The surface this antibody covers on TusB, a subunit of a bacterial sulfurtransferase complex, is built from helices, parts of strands and the loops between them. It offers a stretch of hydrophobic side chains, with polar and charged ones nearby. The structures here are models, so every effect on binding is a prediction and none is a measurement.

The target sequence: MEKKMFIMLTKSPYGCEEGKIRISNALAGDVVVFAQDSVYAATNPPGELAELVKSKMSEGIKFYASGPDCMARGVEPKFGIKQIDYPEMVDLIMECQLSY

The starting antibody Fv: VH: QVQLQQSAAELARPGASVKMSCKASGYNFTVTSMHWIKQRPGQGLEWIGYIFPIFGLIEYNQKFRDKTTLTADKSSSTAYMQLSSLTSEDSAVYYCARMDYRRGVFSYWGQGTLVTVSA VL: QAVVTQESALTTSPGETVTLTCRSSTGAVTTSNYPNWVQEKPDHLFTGLIGGTSNRAPGVPARFSGSLIGDKAALTITGAQTEDEAIYFCALYNFTTYVFGGGTKLTVL

Structure prediction before any mutation:
């Protein structure tokens, strides 16, 4: 009965609190995708963001990073965050009832 | 059949702006990215950027970031590119091209929109 | 700033095998550059042939194949036909942008 939210982040975690706020509002079953400059949050997040991501993963929020954007920036995701390509991202957003 | 129909040629003065369109048919416009490419006469191709409508993602080649604005209208399956502050360097043919994300190929191209900037 | 280099022109004959190459100024071309091959025929008729190094677009004849050869991306036409006379562009993905080569004019005589 619960609707799943698809959350795509694009901004760097350094100098912008938007990603932290949007992640903090995620609920179990929601999907978060790091894309463009936000992929830096998947490998080297500011300390409070790192703890928030770990906490949300344990709550059942699913985290992914754009493989193309990671490759372009030389980023290797940590915390077990999976790299996905555009077809997988489309599948994820199509499975969700809401997007933010 | 996939088809990309681009808007008519534009003749403009330096300093003006033009907005061109690329209407897609024969596929789901929102779930793939639309790319824009510039071709000047006798020269190669330059990639301008893309828009991916379902995600609201836009990325620009840095060279074109202050020159171009990419938008899309999901309900009409139409992508738009606006060029601002035109100079003679902007005289070119501009193409839209669909990325086939399964194969990573610029699979289908529009016929091009000619922009001529002349004093 | 990356520069992508292609042969300016090549000539072949019907039935022959010809290989076009695509080199990057930034180093060896790999699958992470997502090599793309695009055909331009007269009056600005562009068609995508190959993406992601070797993936043929739907409807592209099997005589077109893509690969990496040494430090370069390559487009091979096995058994060239007269309708293959065209300009062939490669594009490489590098640092969040695609960069196109100057194009190779293929003549089939």
């Amino acid at each position: 009965m619960e609707k799943k939210m698809f959350i795509m982040l694009t901004k760097s975690p350094y100098g912008c609190e938007e990603g932290k706020i949007r992640i903090s509002n995620a609920l179990a079953g929601d999907v978060v995708v790091f894309a463009q400059d936000s992929v830096y949050a998947a490998t080297n997040p500011p300390g409070e963001l790192a703890e928030l991501v770990k906490s949300k993963m344990s709550e059942g929020i699913k985290f992914y990073a754009s493989g193309p954007d990671c490759m372009a920036r030389g980023v290797e995701p940590k915390f077990g965050i999976k790299q996905i390509d555009y077809p997988e991202m489309v599948d994820l957003i199509m499975e969700c009832q809401l997007s933010y | 059949q996939v088809q990309l129909q681009q808007s008519a040629a534009e003749l403009a003065r330096p300093g003006a702006s033009v907005k061109m369109s690329c209407k897609a048919s024969g596929y789901n416009f929102t779930v793939t990215s639309m790319h824009w490419i510039k071709q000047r006469p006798g020269q190669g191709l330059e990639w301008i950027g893309y828009i991916f409508p379902i995600f609201g993602l836009i990325e620009y080649n840095q060279k074109f970031r202050d020159k171009t604005t990419l938008t899309a209208d999901k309900s009409s399956s139409t992508a738009y590119m606006q060029l601002s502050s035109l100079t003679s360097e902007d005289s070119a043919v501009y193409y839209c091209a669909r990325m086939d994300y399964r194969r990573g190929v610029f699979s289908y191209w529009g016929q091009g929109t000619l922009v001529t900037v002349s004093a | 700033q990356a520069v992508v280099t292609q042969e300016s022109a090549l000539t072949t004959s019907p039935g022959e095998t010809v290989t076009l190459t695509c080199r990057s100024s930034t180093g060896a071309v790999t699958t992470s550059n997502y090599p793309n091959w695009v055909q331009e025929k007269p009056d600005h008729l562009f068609t995508g042939l190959i993406g992601g190094t070797s993936n043929r677009a739907p409807g592209v004849p099997a005589r077109f194949s893509g690969s990496l050869i040494g430090d370069k991306a390559a487009l091979t036409i096995t058994g060239a036909q007269t309708e293959d006379e065209a300009i062939y562009f490669c594009a490489l993905y590098n640092f969040t942008t695609y960069v196109f080569g100057g194009g190779t004019k293929l003549t089939v005589l």

Numbering runs sequentially along each chain. Antibody residues are marked heavy or light, and all others belong to the target. At the start, heavy CDR-H2 lies over Phe6, Met8, Met89, Val90 and Ile93, heavy CDR-H3 meets Tyr86 and Pro87, and the light chain rests against Met71 and Ala72.

The first variant puts valine in place of heavy Leu57, a CDR-H2 residue that touches Met8 and Gln36. It scores far below the starting design, and no reliable pose emerges. Valine is shorter and branches next to the backbone, so it may fail to reach Met8.

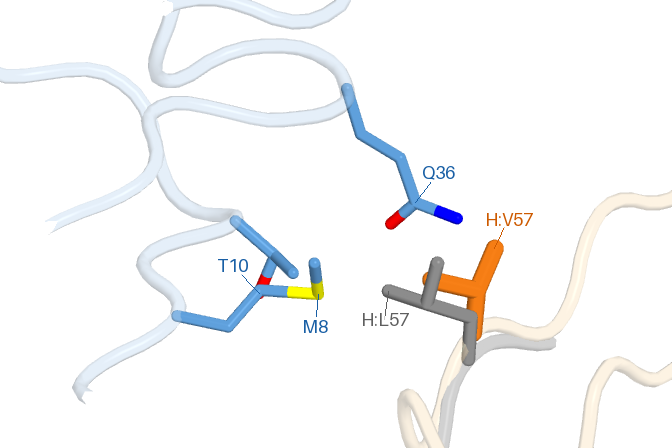
Valine (orange) in place of heavy Leu57 (gray), overlaid on the earlier pose near the target's Met8, Thr10 and Gln36 (blue). Each close-up shows one of several predicted models, with close polar atoms joined by dashes; the text counts only contacts that most of the models share.

Next comes histidine in place of heavy Phe55, which nestles among Phe6, Met8, Met89, Val90 and Ile93. Predicted affinity is far lower, and the model cannot settle on a pose. Histidine's polar nitrogens probably find no partners in this greasy pocket.

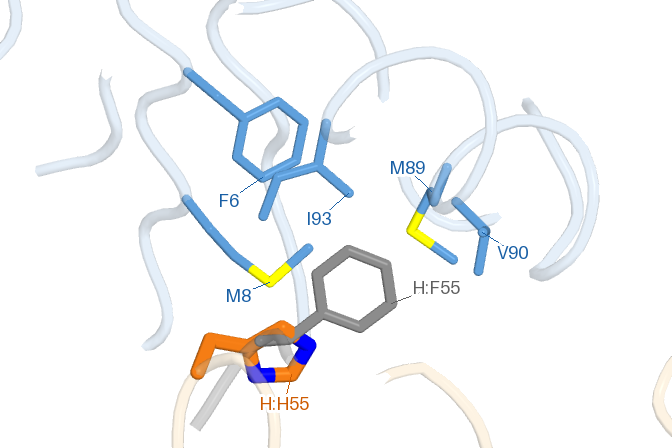
Histidine in place of heavy Phe55, overlaid on the earlier pose by Phe6, Met8, Met89, Val90 and Ile93.

The same pocket is then offered leucine in place of heavy Phe55. This is a predicted gain, and the variant becomes the running best. Leucine holds Met8, Met89 and Val90, while neighboring heavy Ile54 picks up Met94. A smaller, equally nonpolar side chain may let the loop settle more comfortably.

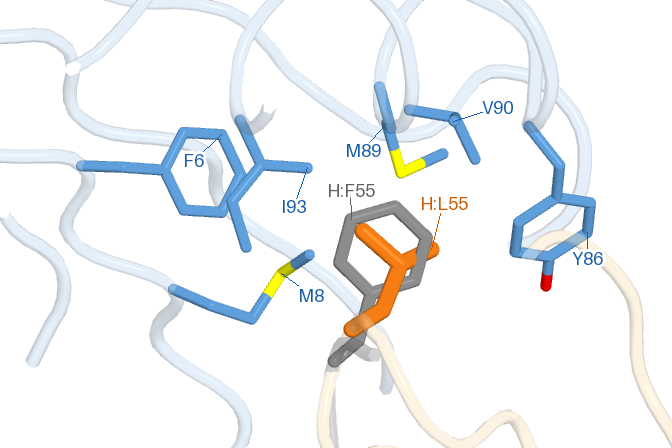
Leucine in place of heavy Phe55, with Met8, Met89 and Val90.

In CDR-H3, tyrosine goes in place of heavy Gly104, which has no lasting contact with the target. The variant scores above the running best and replaces it. Tyrosine lies against Asp85 and forms a hydrogen bond with it, apparently bridging a gap that glycine leaves open.

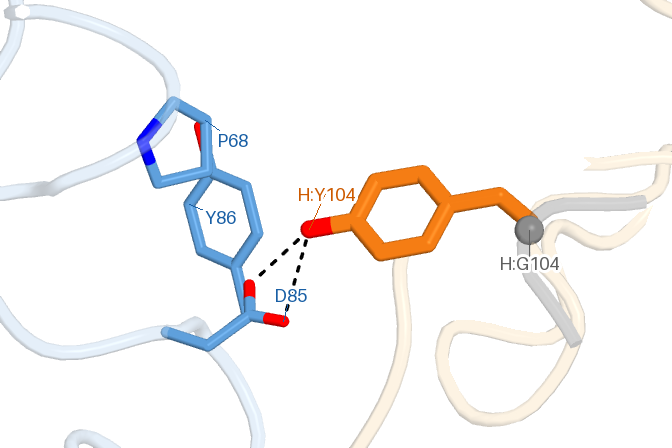
Tyrosine in place of heavy Gly104, with Pro68, Asp85 and Tyr86.

Three changes arrive together: serine in place of heavy Leu57, arginine in place of heavy Tyr101, and glycine in place of light Ser32. The old residues touch Met8, the Tyr86–Pro87 pair and Met71, respectively. The result is a large predicted loss, without a dependable pose. Packing may suffer at all three sites, so no single change can be blamed.

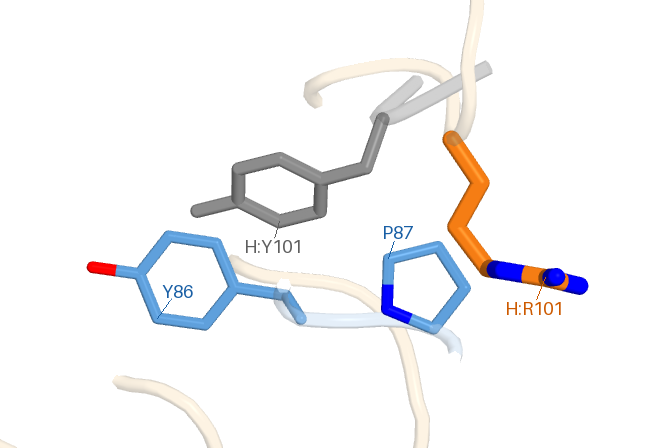
Arginine in place of heavy Tyr101, overlaid on the earlier pose beside Tyr86 and Pro87.

Another variant tries leucine in place of heavy Tyr104, the partner of Asp85. It scores far below the running best. Leucine finds no stable contact, and light Tyr93 slips off Ala72, although heavy Tyr50, Leu57 and Tyr101 gain contacts. Hydrophobic bulk alone seems a poor substitute for tyrosine's long ring and hydroxyl.

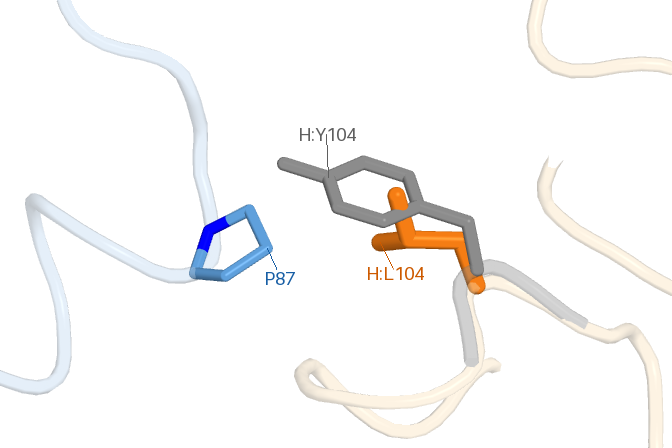
Leucine in place of heavy Tyr104 near Pro87, with the old binder overlaid on the new pose.

The next combination is asparagine in place of heavy Tyr101, valine in place of light Thr31, and asparagine in place of light Ser32. Tyr101 rests on Tyr86 and Pro87, Thr31 has no regular partner, and Ser32 touches Met71. Predicted affinity is higher, and all three changes enter the running best. Heavy Asn101 keeps Tyr86, light Asn32 keeps Met71, and light Val31 just grazes that methionine. Heavy Tyr104 gains Tyr86, perhaps using room freed at position 101, though the credit cannot be divided.

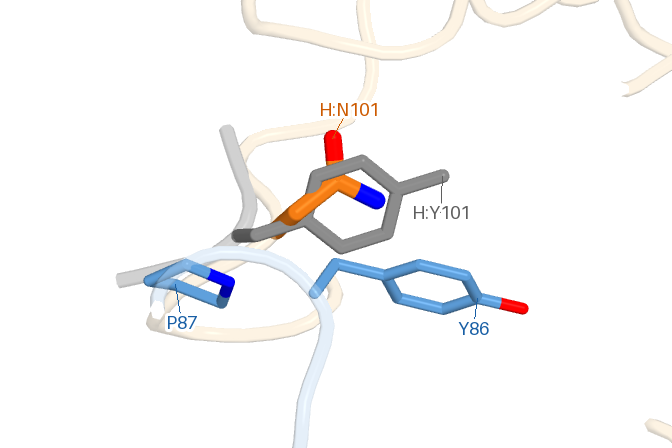
Asparagine in place of heavy Tyr101, with Tyr86 and Pro87.

In CDR-L3, threonine is tried in place of light Tyr93, which leans on Ala72. The variant scores below the running best. Threonine makes no steady contact, heavy Tyr50 loses a hydrogen bond to Gln36, and heavy Tyr104 leaves Pro68 and Tyr86. The light-chain tyrosine may therefore help position both chains.

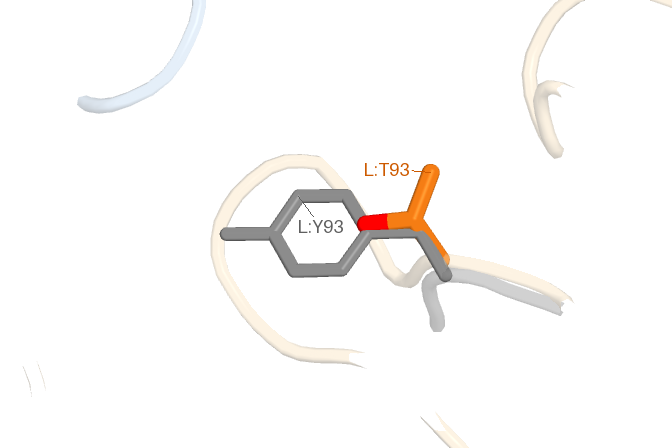
Threonine in place of light Tyr93, with the old binder overlaid on the new pose and no target residue close enough to draw.

One variant combines tyrosine in place of heavy Leu55, glycine in place of light Tyr34, and arginine in place of light Phe95. Leu55 fills the hydrophobic pocket, Tyr34 covers Pro68 and Met71, and Phe95 lies on Arg73 while its backbone hydrogen-bonds to that of Ala72. Predicted affinity is far lower, and the pose is uncertain. A buried hydroxyl, a missing ring and a positive charge near Arg73 are all plausible causes.

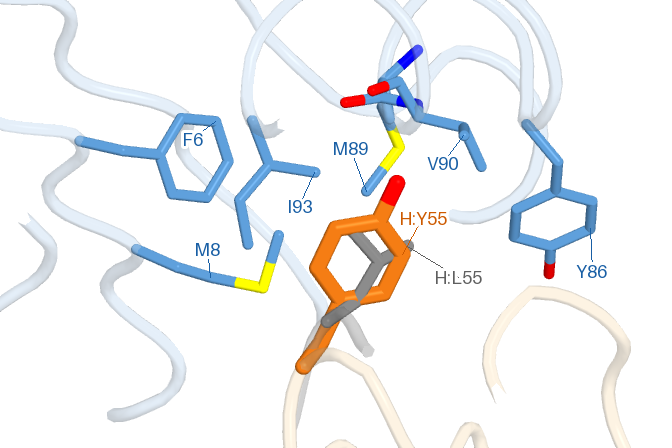
Tyrosine in place of heavy Leu55, with Phe6, Met8, Met89 and Val90.

Then come tyrosine in place of heavy Leu57, leucine in place of light Tyr93, and methionine in place of light Phe95, at the contacts with Met8, Ala72 and Arg73. Together they bring a large predicted loss. Heavy Tyr57 reaches Met8, Ala35, Gln36 and Tyr86 and hydrogen-bonds to Asp69, but heavy Leu55 loses Met8 and heavy Ile54 loses Met94. Light Leu93 lets go of Ala72, and light Met95 keeps Arg73 without the backbone bond. One residue's new contacts apparently cannot repay losses across the interface.

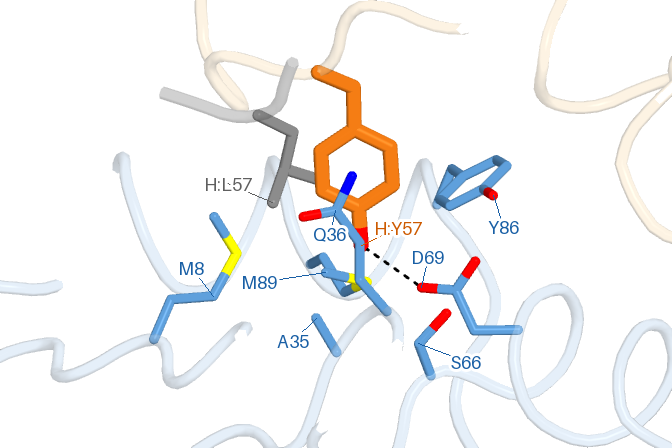
Tyrosine in place of heavy Leu57, with Met8, Ala35, Gln36, Asp69 and Tyr86.

An aromatic set follows: tyrosine in place of heavy Phe52, phenylalanine in place of heavy Leu55, and tryptophan in place of light Tyr34. Phe52 touches Tyr86 and Val90, Leu55 sits in the pocket, and Tyr34 covers Pro68 and Met71. This scores far below the running best. Heavy Tyr52 loses Val90, heavy Phe55 adds Ile93, and light Trp34 keeps both partners. The contacts explain little, though phenylalanine at 55 does undo an earlier predicted gain.

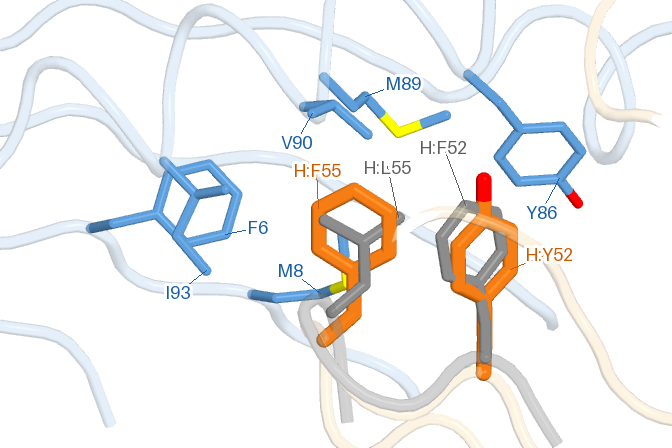
Phenylalanine in place of heavy Leu55 and tyrosine in place of heavy Phe52, with Met8, Tyr86, Val90 and Ile93.

Three tyrosines change at once, with arginine in place of heavy Tyr104, histidine in place of light Tyr34, and phenylalanine in place of light Tyr93. Between them, the tyrosines cover Pro68, Met71, Ala72 and Tyr86. The predicted loss is large. Heavy Arg104 forms a salt bridge with Asp85, as does heavy Arg102 with Asp91, but neither new light-chain residue holds the target. Charge pairing seems not to make up for the lost packing.

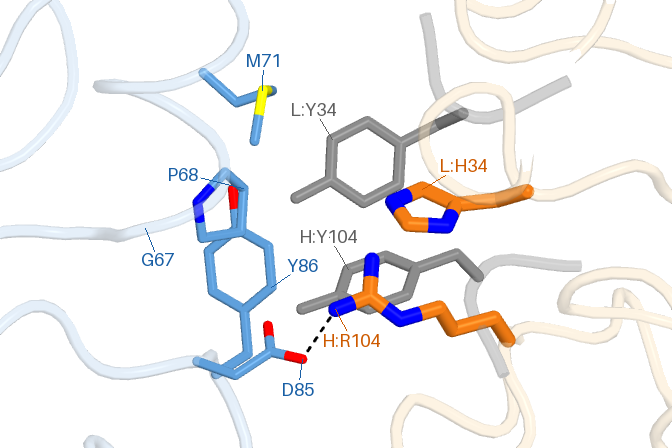
Arginine in place of heavy Tyr104 and histidine in place of light Tyr34, with Pro68, Met71, Asp85 and Tyr86.

Histidine in place of light Tyr34, the CDR-L1 residue over Pro68 and Met71, is then tested alone. Predicted affinity is lower. Histidine holds neither partner, heavy Tyr104 leaves Pro68 and Tyr86, and heavy Tyr50 loses Gln36. The smaller, more polar ring probably covers this nonpolar patch poorly.

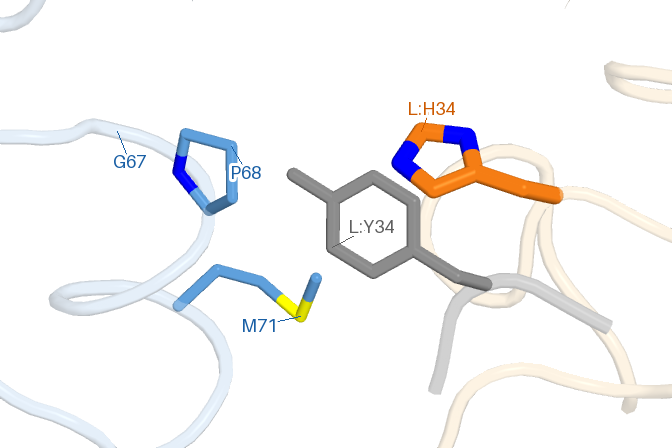
Histidine in place of light Tyr34, with Gly67, Pro68 and Met71.

The following variant has phenylalanine in place of heavy Tyr50, proline in place of heavy Asn101, and arginine in place of light Phe95. Tyr50 hydrogen-bonds to Gln36, Asn101 touches Tyr86, and Phe95 meets Ala72 and Arg73. It scores far below the running best. Lacking a hydroxyl, heavy Phe50 only brushes Gln36 and Tyr86. Heavy Pro101 shifts to Pro87, and light Arg95 trades the old contacts for a backbone hydrogen bond to Arg73. Any of these could contribute.

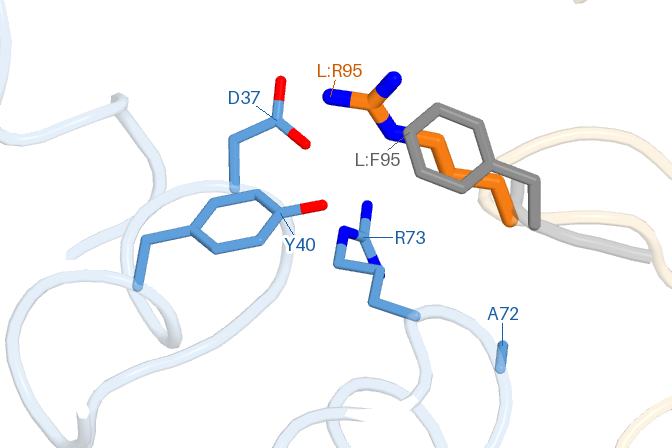
Arginine in place of light Phe95, with Asp37, Tyr40, Ala72 and Arg73.

In CDR-H1, threonine goes in place of heavy Val31, which touches Val90. Predicted affinity is essentially unchanged, and the running best keeps valine. Threonine preserves the contact, probably because the two have nearly the same shape.

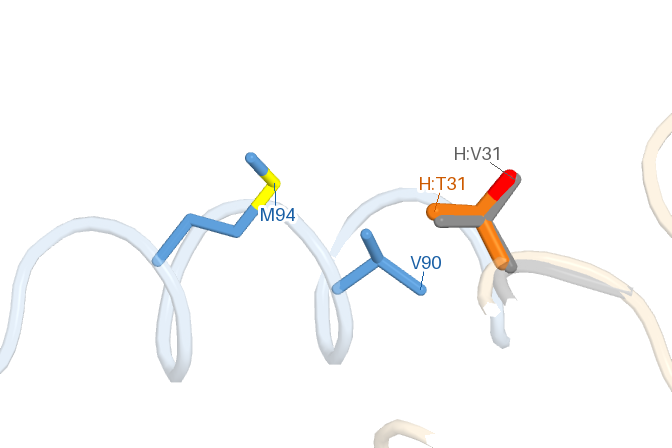
Threonine in place of heavy Val31, with Val90 and Met94.

A heavy-chain variant brings tryptophan in place of Leu57, asparagine in place of Ile58, and tryptophan in place of Tyr104. Leu57 touches Met8, Ile58 hydrogen-bonds through its backbone to Gln36, and Tyr104 rests on Pro68 and Tyr86. The outcome is a large predicted loss, with no trustworthy pose. The tryptophans may be too bulky, but neither is tested alone.

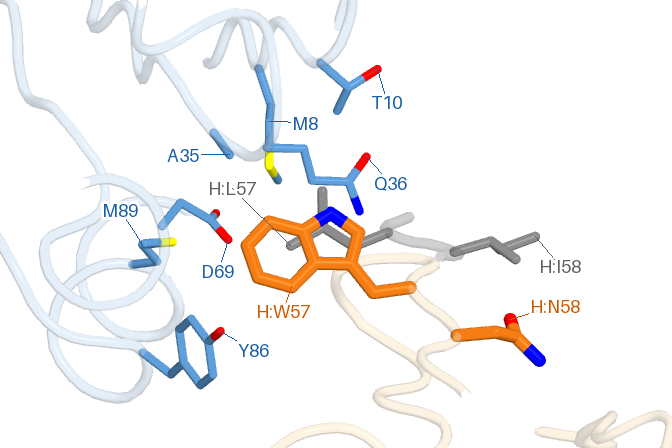
Tryptophan in place of heavy Leu57 and asparagine in place of heavy Ile58, with Met8, Gln36 and Tyr86.

Another has aspartate in place of heavy Leu55, isoleucine in place of heavy Leu57, and glutamate in place of heavy Tyr104, altering the contacts with the pocket, Pro68 and Tyr86. Predicted affinity is far lower, and the model finds no convincing placement. Burying aspartate is likely costly, isoleucine shares valine's early branching, and glutamate may repel Asp85.

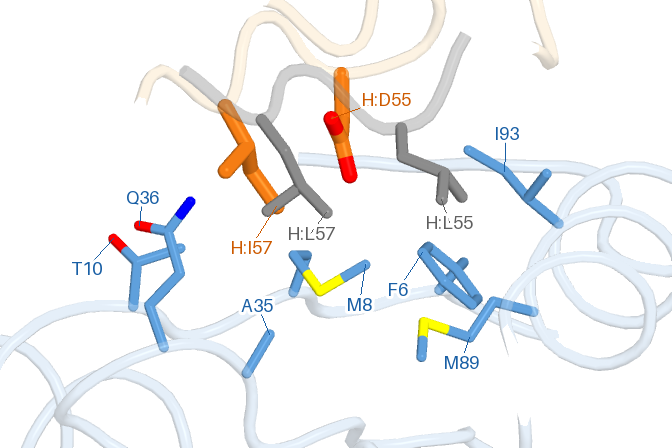
Aspartate in place of heavy Leu55 and isoleucine in place of heavy Leu57, overlaid on the earlier pose by Phe6, Met8 and Met89.

The best design overall carries heavy Leu55, Asn101 and Tyr104 with light Val31 and Asn32. It scores far above the start, and its interface is modeled with confidence.

Its sequence: VH: QVQLQQSAAELARPGASVKMSCKASGYNFTVTSMHWIKQRPGQGLEWIGYIFPILGLIEYNQKFRDKTTLTADKSSSTAYMQLSSLTSEDSAVYYCARMDNRRYVFSYWGQGTLVTVSA VL: QAVVTQESALTTSPGETVTLTCRSSTGAVTVNNYPNWVQEKPDHLFTGLIGGTSNRAPGVPARFSGSLIGDKAALTITGAQTEDEAIYFCALYNFTTYVFGGGTKLTVL

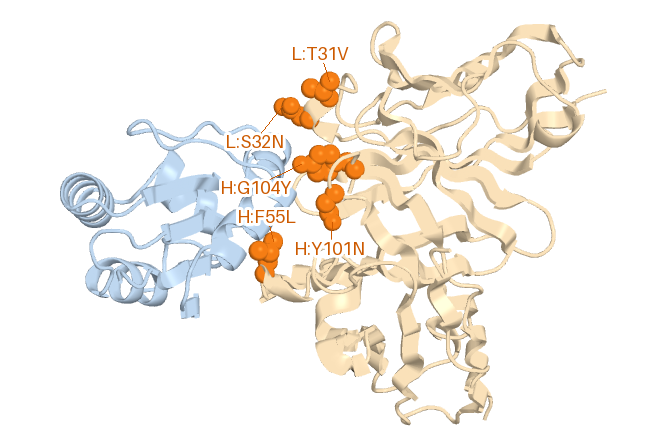
The final complex, with the target pale blue, the binder pale orange and the changed side chains as orange spheres.

For this target, the predictions favor a nonpolar CDR-H2. Leucine at heavy 55 suits the pocket of Phe6, Met8, Met89 and Val90, and leucine at heavy 57 covers Met8, supported by heavy Phe52 and Ile54. Heavy Tyr50 and the backbone of heavy Ile58 supply hydrogen bonds to Gln36, while heavy 31 accepts valine or threonine.

They also favor tyrosines at heavy 104, light 34 and light 93, spanning Tyr86, Pro68, Met71 and Ala72, with light Phe95 against Arg73. Heavy Asn101, light Val31 and light Asn32 are supported only as a set. The models argue against polar groups in the pocket, valine at heavy 57, smaller replacements for those three tyrosines, and trading established packing for a new salt bridge or hydrogen bond.